The target was a lysozyme from Pseudomonadota, possibly a single domain of a larger protein, and the binder was a nanobody. The site combined helices, strands and loops, with nonpolar side chains lying among charged ones.

Target sequence: MKISDVGLDHLIKLEGGIQLTRYNDLGKNSGHCTIGVGHLIHKGVCNGIVPSEKPFLKGITVKRAKELLRKDILIAESTIKGSVTSTLNQNQYDALVSFVFNIGGPQFRNSTLLKYLNSKQSNKASDEFLKWNKMTIGGRKIEVKGLTNRRIAEKHLFDMEVK

Starting nanobody: QVQLVESGGGLVQAGGSLRLSCAASGAISNILLMTWFRQAPGKEREFVAAVDVEDGSTTYLPSVKGRFTISRDNAKNTVYLQMSSLKPEDTAVYYCGGLRVRFGPGPRSEHYWGQGTQVTVSS

Folding the sequences together gives this model.
Amino acid sequence: MKISDVGLDHLIKLEGGIQLTRYNDLGKNSGHCTIGVGHLIHKGVCNGIVPSEKPFLKGITVKRAKELLRKDILIAESTIKGSVTSTLNQNQYDALVSFVFNIGGPQFRNSTLLKYLNSKQSNKASDEFLKWNKMTIGGRKIEVKGLTNRRIAEKHLFDMEVK
Amino acid sequence: QVQLVESGGGLVQAGGSLRLSCAASGAISNILLMTWFRQAPGKEREFVAAVDVEDGSTTYLPSVKGRFTISRDNAKNTVYLQMSSLKPEDTAVYYCGGLRVRFGPGPRSEHYWGQGTQVTVSS
């Protein structure tokens, strides 16, 4: 399976949209050189000199940004294909791509969510999305509303009937 | 380019109060939590308080709960730490922090830090 066009647009919204010109992902002089939908060009700030920046010096189109995103999600799709043994409908697949894209393969492979998917308990798997809403800060696990909102959106897509 | 600028530190007697301020500017739209940490000489940086920028919920280090209050003025993009019933063990450099999740492949937390402001509590 591959992410649908609708699933890709859903992911773009959750990722904060599309940037058509290069930017540093932590601010003007901080973070990593980035473009599109969180697409990493290289570590370190953009300077117009590192060879990986050359295709992006004049910016990109929306179509090119989406092509880059489809390439960047291939690892998440490979993780799902290699880990999930049950049948997924397109909405469930798209939601899982968004989820794995955000939390990463190792965390997904060890999740209770995956356990429920592989035992054909999709209702229980759906509820597990909501538990992935914390960050560790100073040795403490703190709930983060932005993550909760993302999990709610992913759960909603997962539960949505295929027409 | 997130900039965090702390102010309001100083010398205070035990039992006294201080209000720390942290003005946030720049590309702050991706910050999910505003925080205060502190670092005493010879110790690791320690979490003090956090406020969620969306719903205003707060989290505190147990030893300061009931004595310190974190709050945020959304209109000014400013976070405050009201400190009361101060003790000598509260002596530290206090750092304002901002935490974001980097969007893209896999979640990543990135901490922005201010320069710090000294709080000294004398007995």
């Amino acid at each position: 399976m591959k992410i649908s066009d609708v699933g890709l647009d859903h992911l773009i919204k959750l990722e904060g949209g599309i940037q058509l010109t290069r930017y540093n992902d932590l601010g003007k002089n901080s973070g990593h050189c980035t473009i599109g939908v969180g697409h990493l060009i290289h570590k370190g700030v953009c300077n117009g000199i590192v060879p990986s920046e050359k295709p992006f010096l004049k910016g990109i189109t929306v179509k090119r940004a989406k092509e880059l995103l489809r390439k960047d999600i291939l690892i998440a799709e490979s993780t799902i294909k290699g880990s999930v043994t049950s049948t997924l409908n397109q909405n469930q697949y798209d939601a899982l791509v968004s989820f794995v894209f955000n939390i990463g393969g190792p965390q997904f492979r060890n999740s209770t969510l995956l356990k429920y998917l592989n035992s054909k308990q999709s209702n229980k798997a759906s509820d597990e999305f909501l538990k992935w809403n914390k960050m560790t800060i100073g040795g403490r696990k703190i709930e983060v509303k932005g993550l909760t909102n993302r999990r709610i959106a992913e759960k909603h897509l997962f539960d949505m009937e295929v027409k | 380019q997130v900039q965090l600028v702390e102010s309001g530190g100083g010398l205070v007697q035990a039992g006294g109060s201080l209000r720390l301020s942290c003005a946030a500017s720049g590309a702050i739209s991706n910050i999910l939590l505003m925080t205060w940490f502190r670092q005493a000489p010879g110790k690791e940086r320690e979490f003090v308080a956090a406020v969620d920028v969306e719903d205003g919920s707060t989290t505190y280090l147990p030893s300061v709960k009931g004595r310190f209050t974190i709050s945020r003025d959304n209109a000014k993009n400013t976070v405050y730490l009201q400190m009361s019933s101060l003790k000598p063990e509260d002596t530290a450099v206090y750092y304002c922090g901002g935490l974001r999740v980097r969007f893209g492949p896999g979640p990543r937390s990135e901490h922005y830090w201010g320069q710090g402001t000294q709080v000294t509590v004398s007995s």

Numbering runs sequentially along each chain, without an antibody scheme. However believable, the structures and binding effects described here were computed, never measured. Each mutant was built on the running best and compared with it. Replacements are always in the binder, and the residues they touch are the target's.

The first mutant was F103P+E110R, in CDR3. F103 had rested on the target's E15, while E110 had no steady partner. The pair was predicted to be tolerated, without gain. Proline only grazed E15 and G38, and arginine reached L26, so a lost contact may have been balanced by a new one.

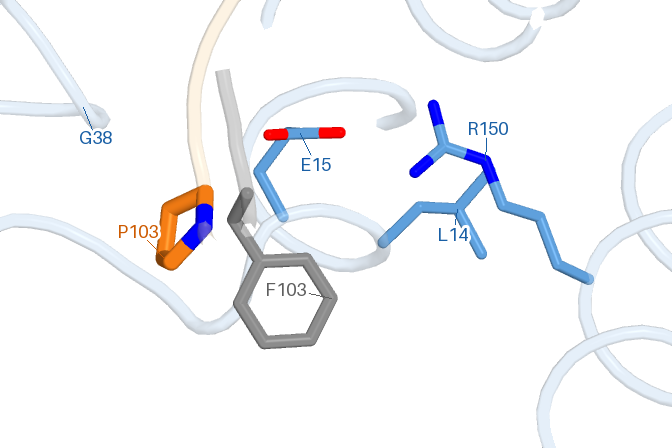
F103P beside E15 and G38, with the old side chain gray, the new one orange and target residues blue. These views use one predicted model apiece and draw its polar contacts as dashes; the text counts only contacts that most of the models share.

In E54K+E110Y, the CDR2 glutamate had lain against the target's K145 and hydrogen-bonded to N149, while E110 was free. This mutant was expected to be a weaker binder. Tyrosine found L26, and lysine stayed against K145 without the hydrogen bond. Placing two positive charges together was a plausible cost.

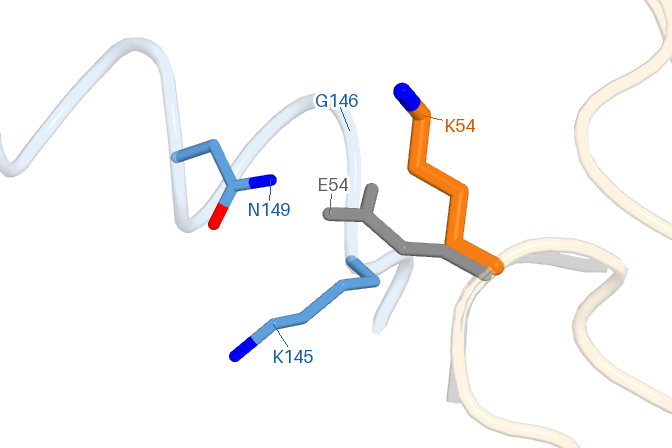
E54K with target residues K145, G146 and N149.

G104L+Y112P replaced a glycine that brushed the target's F101 and a tyrosine that leaned on L26. The mutant ranked about level and was set aside. Leucine met D72 and F101, and proline still touched L26, suggesting that this contact did not require an aromatic ring.

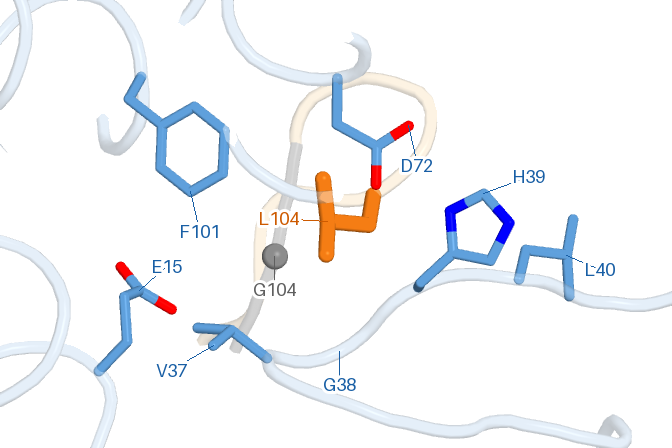
G104L near the target's E15, D72 and F101.

Next, F103P alone removed the ring lying on the target's E15. It was predicted to be advantageous and became the running best. Proline lightly touched E15, Y23 and G38, while the binder's R102 gained contact with L26. A bulky aromatic group probably suited this polar spot poorly. By comparison, E110R appeared to have cancelled the benefit in the first mutant.

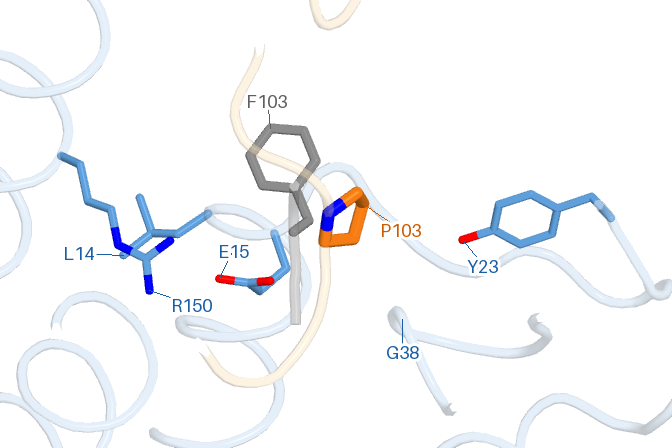
F103P among target residues E15, Y23 and G38.

P103Q exchanged that lightly touching proline for a polar side chain. It was predicted to be harmless but no better, and proline stayed. Glutamine hydrogen-bonded to the target's Y23 and the backbone of E15 and G17, while the binder's R102 left L26. Hydrogen bonds must repay the water they displace, which may explain the even result.

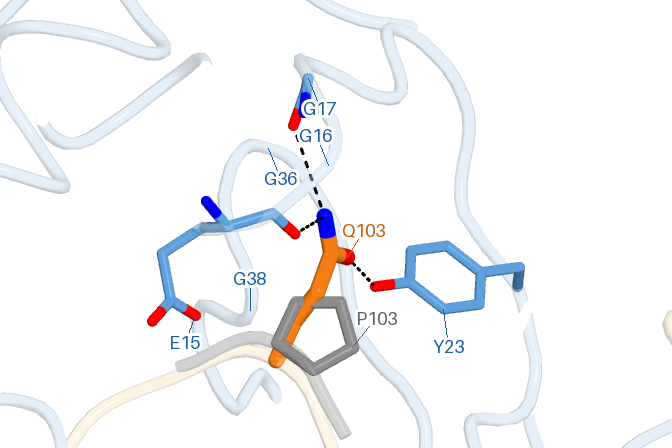
P103Q with the target's E15, G17 and Y23.

P105L+E110S altered a proline on the target's F101 and a glutamate that by now touched L26. Predicted binding was essentially unchanged, and neither was kept. Leucine scarcely reached F101, while serine held L26. The binder's Y112 gained a hydrogen bond to the D25 backbone as R102 lost its contacts, perhaps an even trade.

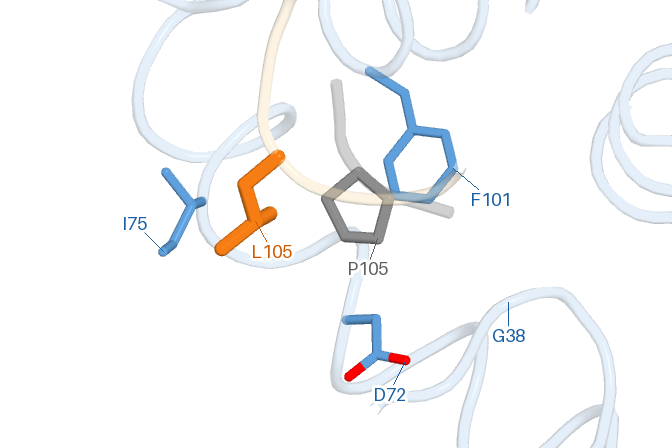
P105L near target residues D72, I75 and F101.

G104S+G106K replaced glycines whose backbones hydrogen-bonded to the target's E15 and F101, respectively. The pair was predicted to be tolerated, leaving the running best in place. Serine settled against D72 and F101, and lysine found no lasting partner. A new salt bridge from the binder's R100 to D25 may have helped offset the lost bonds.

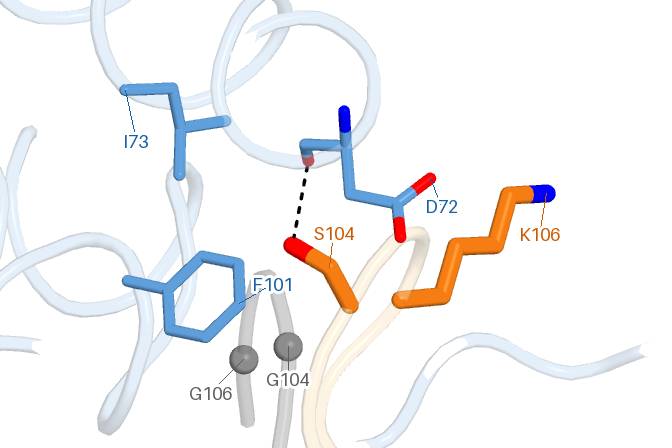
G104S+G106K near the target's D72 and F101, with the old binder laid onto the new pose.

In D55S+G104L, the aspartate had touched the target's K145 and the glycine had bonded to E15. This mutant ranked much the same and was not retained. Serine kept the K145 contact, so an acid seemed dispensable there. Leucine lay on F101 and formed a backbone hydrogen bond with it, apparently substituting one attachment for another.

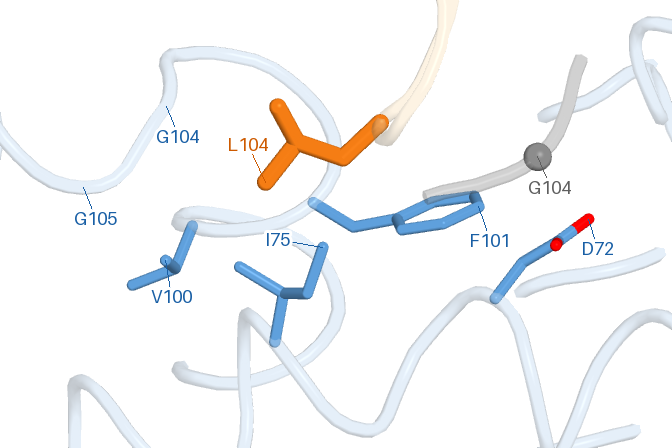
G104L near the target's D72 and F101, with the old binder laid onto the new pose.

T59V+G104T changed a CDR2 threonine on the target's I142 and the same E15-bonded glycine. The combination was predicted to weaken binding. Valine still met I142 and threonine grazed G38, but the pose shifted, and the binder's framework residues F37 and F47 lost contacts with G138, R140 and I142. Since serine and leucine had been accommodated at 104, threonine's branching near the backbone was a possible cause, though T59V could also have been responsible.

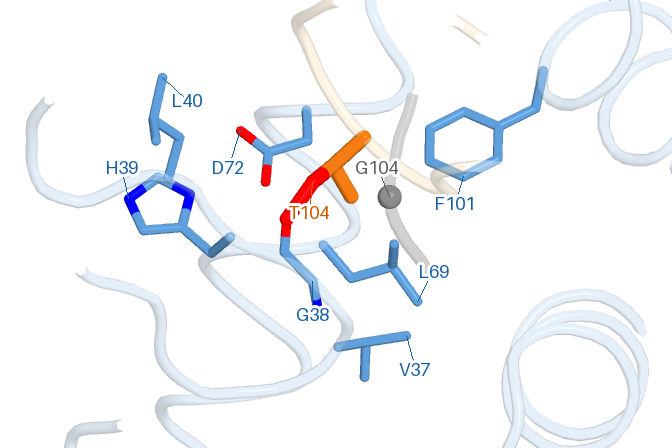
G104T with target residues G38, D72 and F101.

E54L+P107L replaced the glutamate touching the target's K145 and N149, and a proline that skimmed the target's N102, I103 and G104. The mutant ranked better and became the running best. L54 lay on K145, whose long hydrocarbon stem can suit a nonpolar neighbor, so the N149 hydrogen bond was evidently not essential. L107 reached M135 and L147 and made a backbone hydrogen bond with N102. Unlike proline, leucine has a backbone NH to donate, and its side chain could cover this greasy patch, although neither replacement was tested alone.

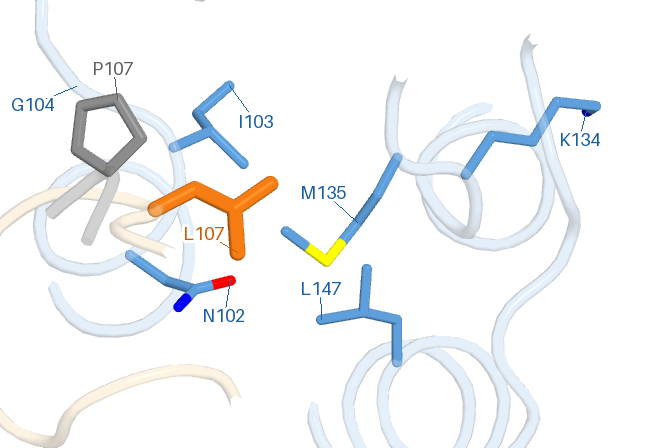
P107L beside the target's N102, M135 and L147.

D52H+L54N altered two neighbors of the target's K145, the aspartate also bonding to its backbone. It was expected to be a far weaker binder. Histidine bonded to the backbone of E143 and K145, but asparagine had no steady contact, and the binder's L33 and T59 lost I137, V144 and I142. The larger ring may have pushed this nonpolar packing apart.

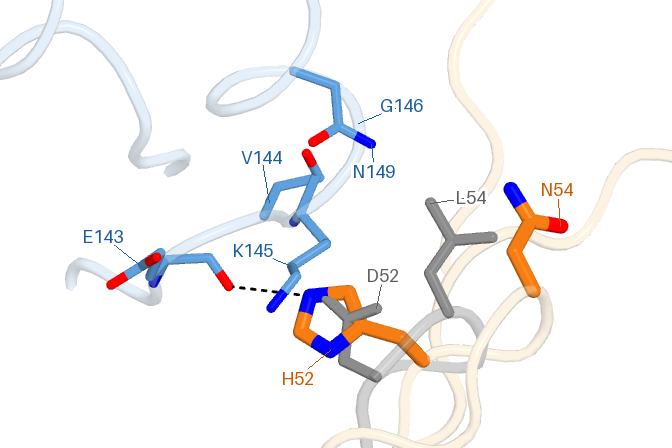
D52H+L54N with target residues E143, V144 and K145.

In E110H+H111M, the glutamate had touched the target's L26 and the histidine had just reached I137. The pair was predicted to strengthen binding greatly and was carried forward. Both new residues kept much the same contacts, while the binder's P103 settled onto D25 and G38. Removing a negative charge near the D25 loop might have helped, but other replacements of E110 had shown no such gain, and the contacts did not explain its size.

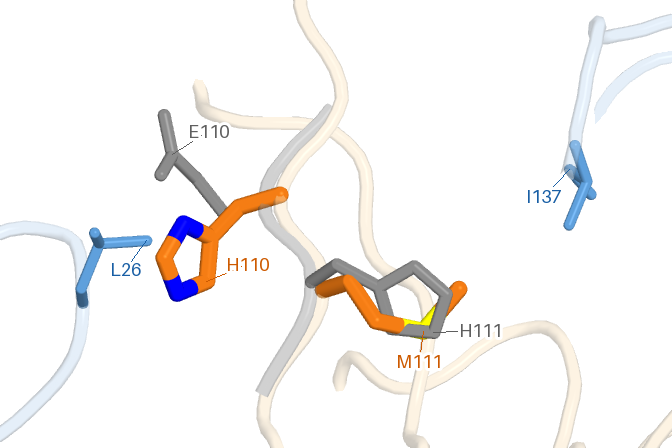
E110H+H111M with the target's L26 and I137.

D52E lengthened by one carbon the acid that touched the target's K145 and bonded to its backbone. It was predicted to be severely damaging. Glutamate preserved both interactions, yet the binder's L32, L54 and T59 lost V144, K145 and I142, respectively. As with histidine, extra bulk probably unseated the neighbors, here with the charge unchanged.

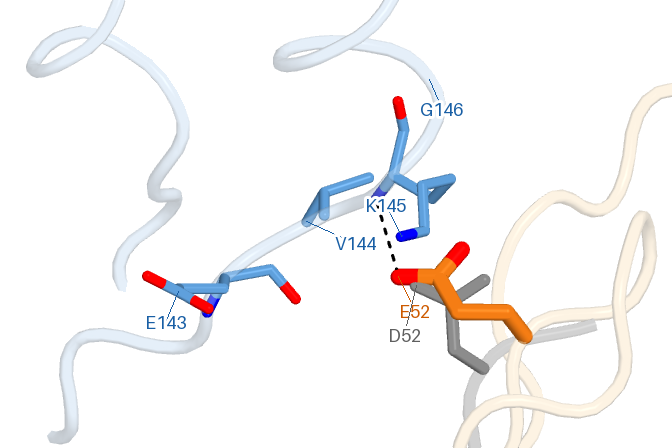
D52E beside target residues V144, K145 and G146.

S57R+V101I replaced an unengaged CDR2 serine and a CDR3 valine on the target's M135. The mutant ranked about equally and was not adopted. Arginine formed a salt bridge with E143, and isoleucine touched L147 in place of M135. A salt bridge open to water often adds little, and the nonpolar contact had merely moved.

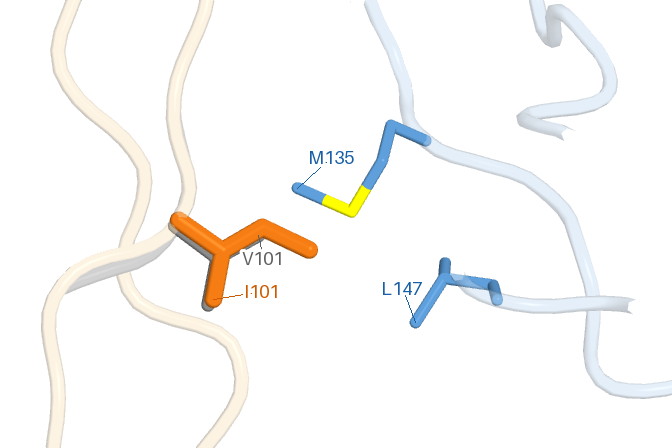
V101I with the target's M135 and L147.

S109G+H110F changed a serine grazing the target's M135 and the histidine on L26. The pair was predicted to be harmless but offered no advance, so the running best stood. Contacts were alike before and after, suggesting that either ring could cover L26.

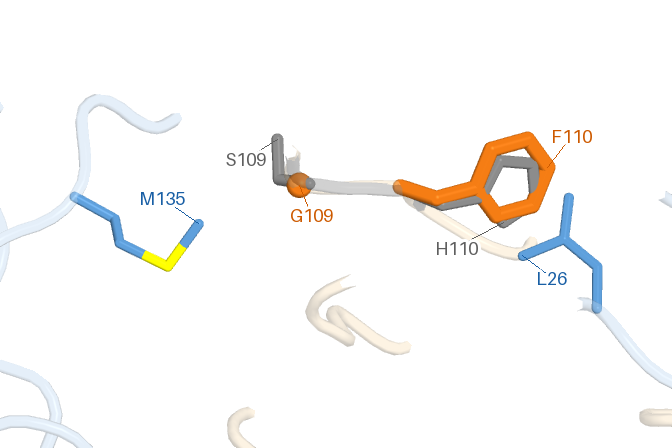
S109G+H110F near target residues M135 and L26.

L32F+L54R replaced leucines on the target's V144 and K145, the first in CDR1. This mutant ranked far worse. Phenylalanine touched V144 and G146, arginine lay against K145, and the binder's P103 lost D25. Repulsion from K145 would agree with the earlier lysine result, although crowding by phenylalanine could not be excluded.

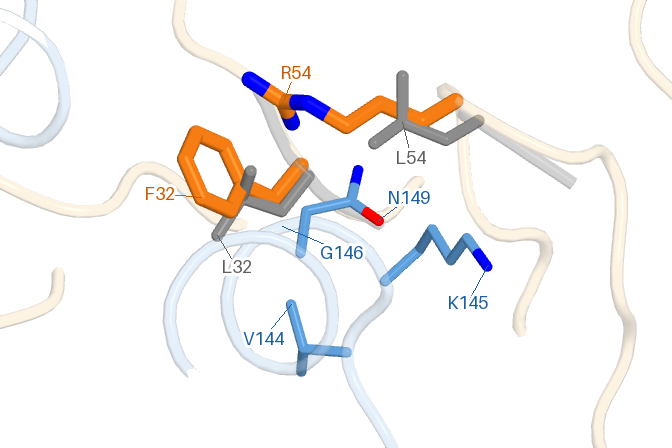
L32F+L54R with the target's V144, K145, G146 and N149.

The best design overall carried E54L+F103P+P107L+E110H+H111M. It was expected to be a far stronger binder than the starting nanobody, and its interface was modelled with confidence.

Final nanobody: QVQLVESGGGLVQAGGSLRLSCAASGAISNILLMTWFRQAPGKEREFVAAVDVLDGSTTYLPSVKGRFTISRDNAKNTVYLQMSSLKPEDTAVYYCGGLRVRPGPGLRSHMYWGQGTQVTVSS

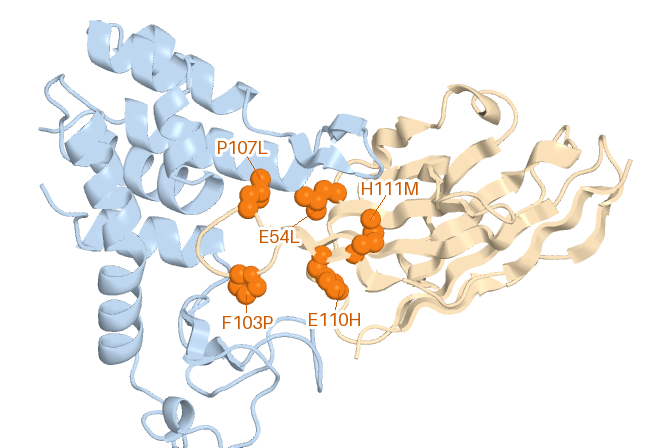
The final complex, with the target pale blue, the binder pale orange and the side chains that differ from the start as orange spheres.

The predictions favored nonpolar cover for the target's M135, I137, I142, V144 and L147, supplied by the binder's L32, L33, F37, F47, L99, V101 and L107. Beside the target's K145, they favored the short acid D52, with leucine at 54. In CDR3, proline or glutamine at 103 was preferred to phenylalanine, and the backbone of binder residues 104, 106 and 107 bonded to the target's E15, F101 and N102. The target's D25 and L26 were held by the binder's R100, R102, H110 and Y112, and the largest predicted gain came with a ring at 110 paired with methionine at 111.

The predictions argued most clearly against enlarging the binder's D52. Less certainly, because the replacements came in pairs, they disfavored positive charge at 54 and the combination T59V+G104T. Added hydrogen bonds or salt bridges did not by themselves improve predicted binding, while the sharpest declines were often accompanied by lost packing on the target's I142 and V144.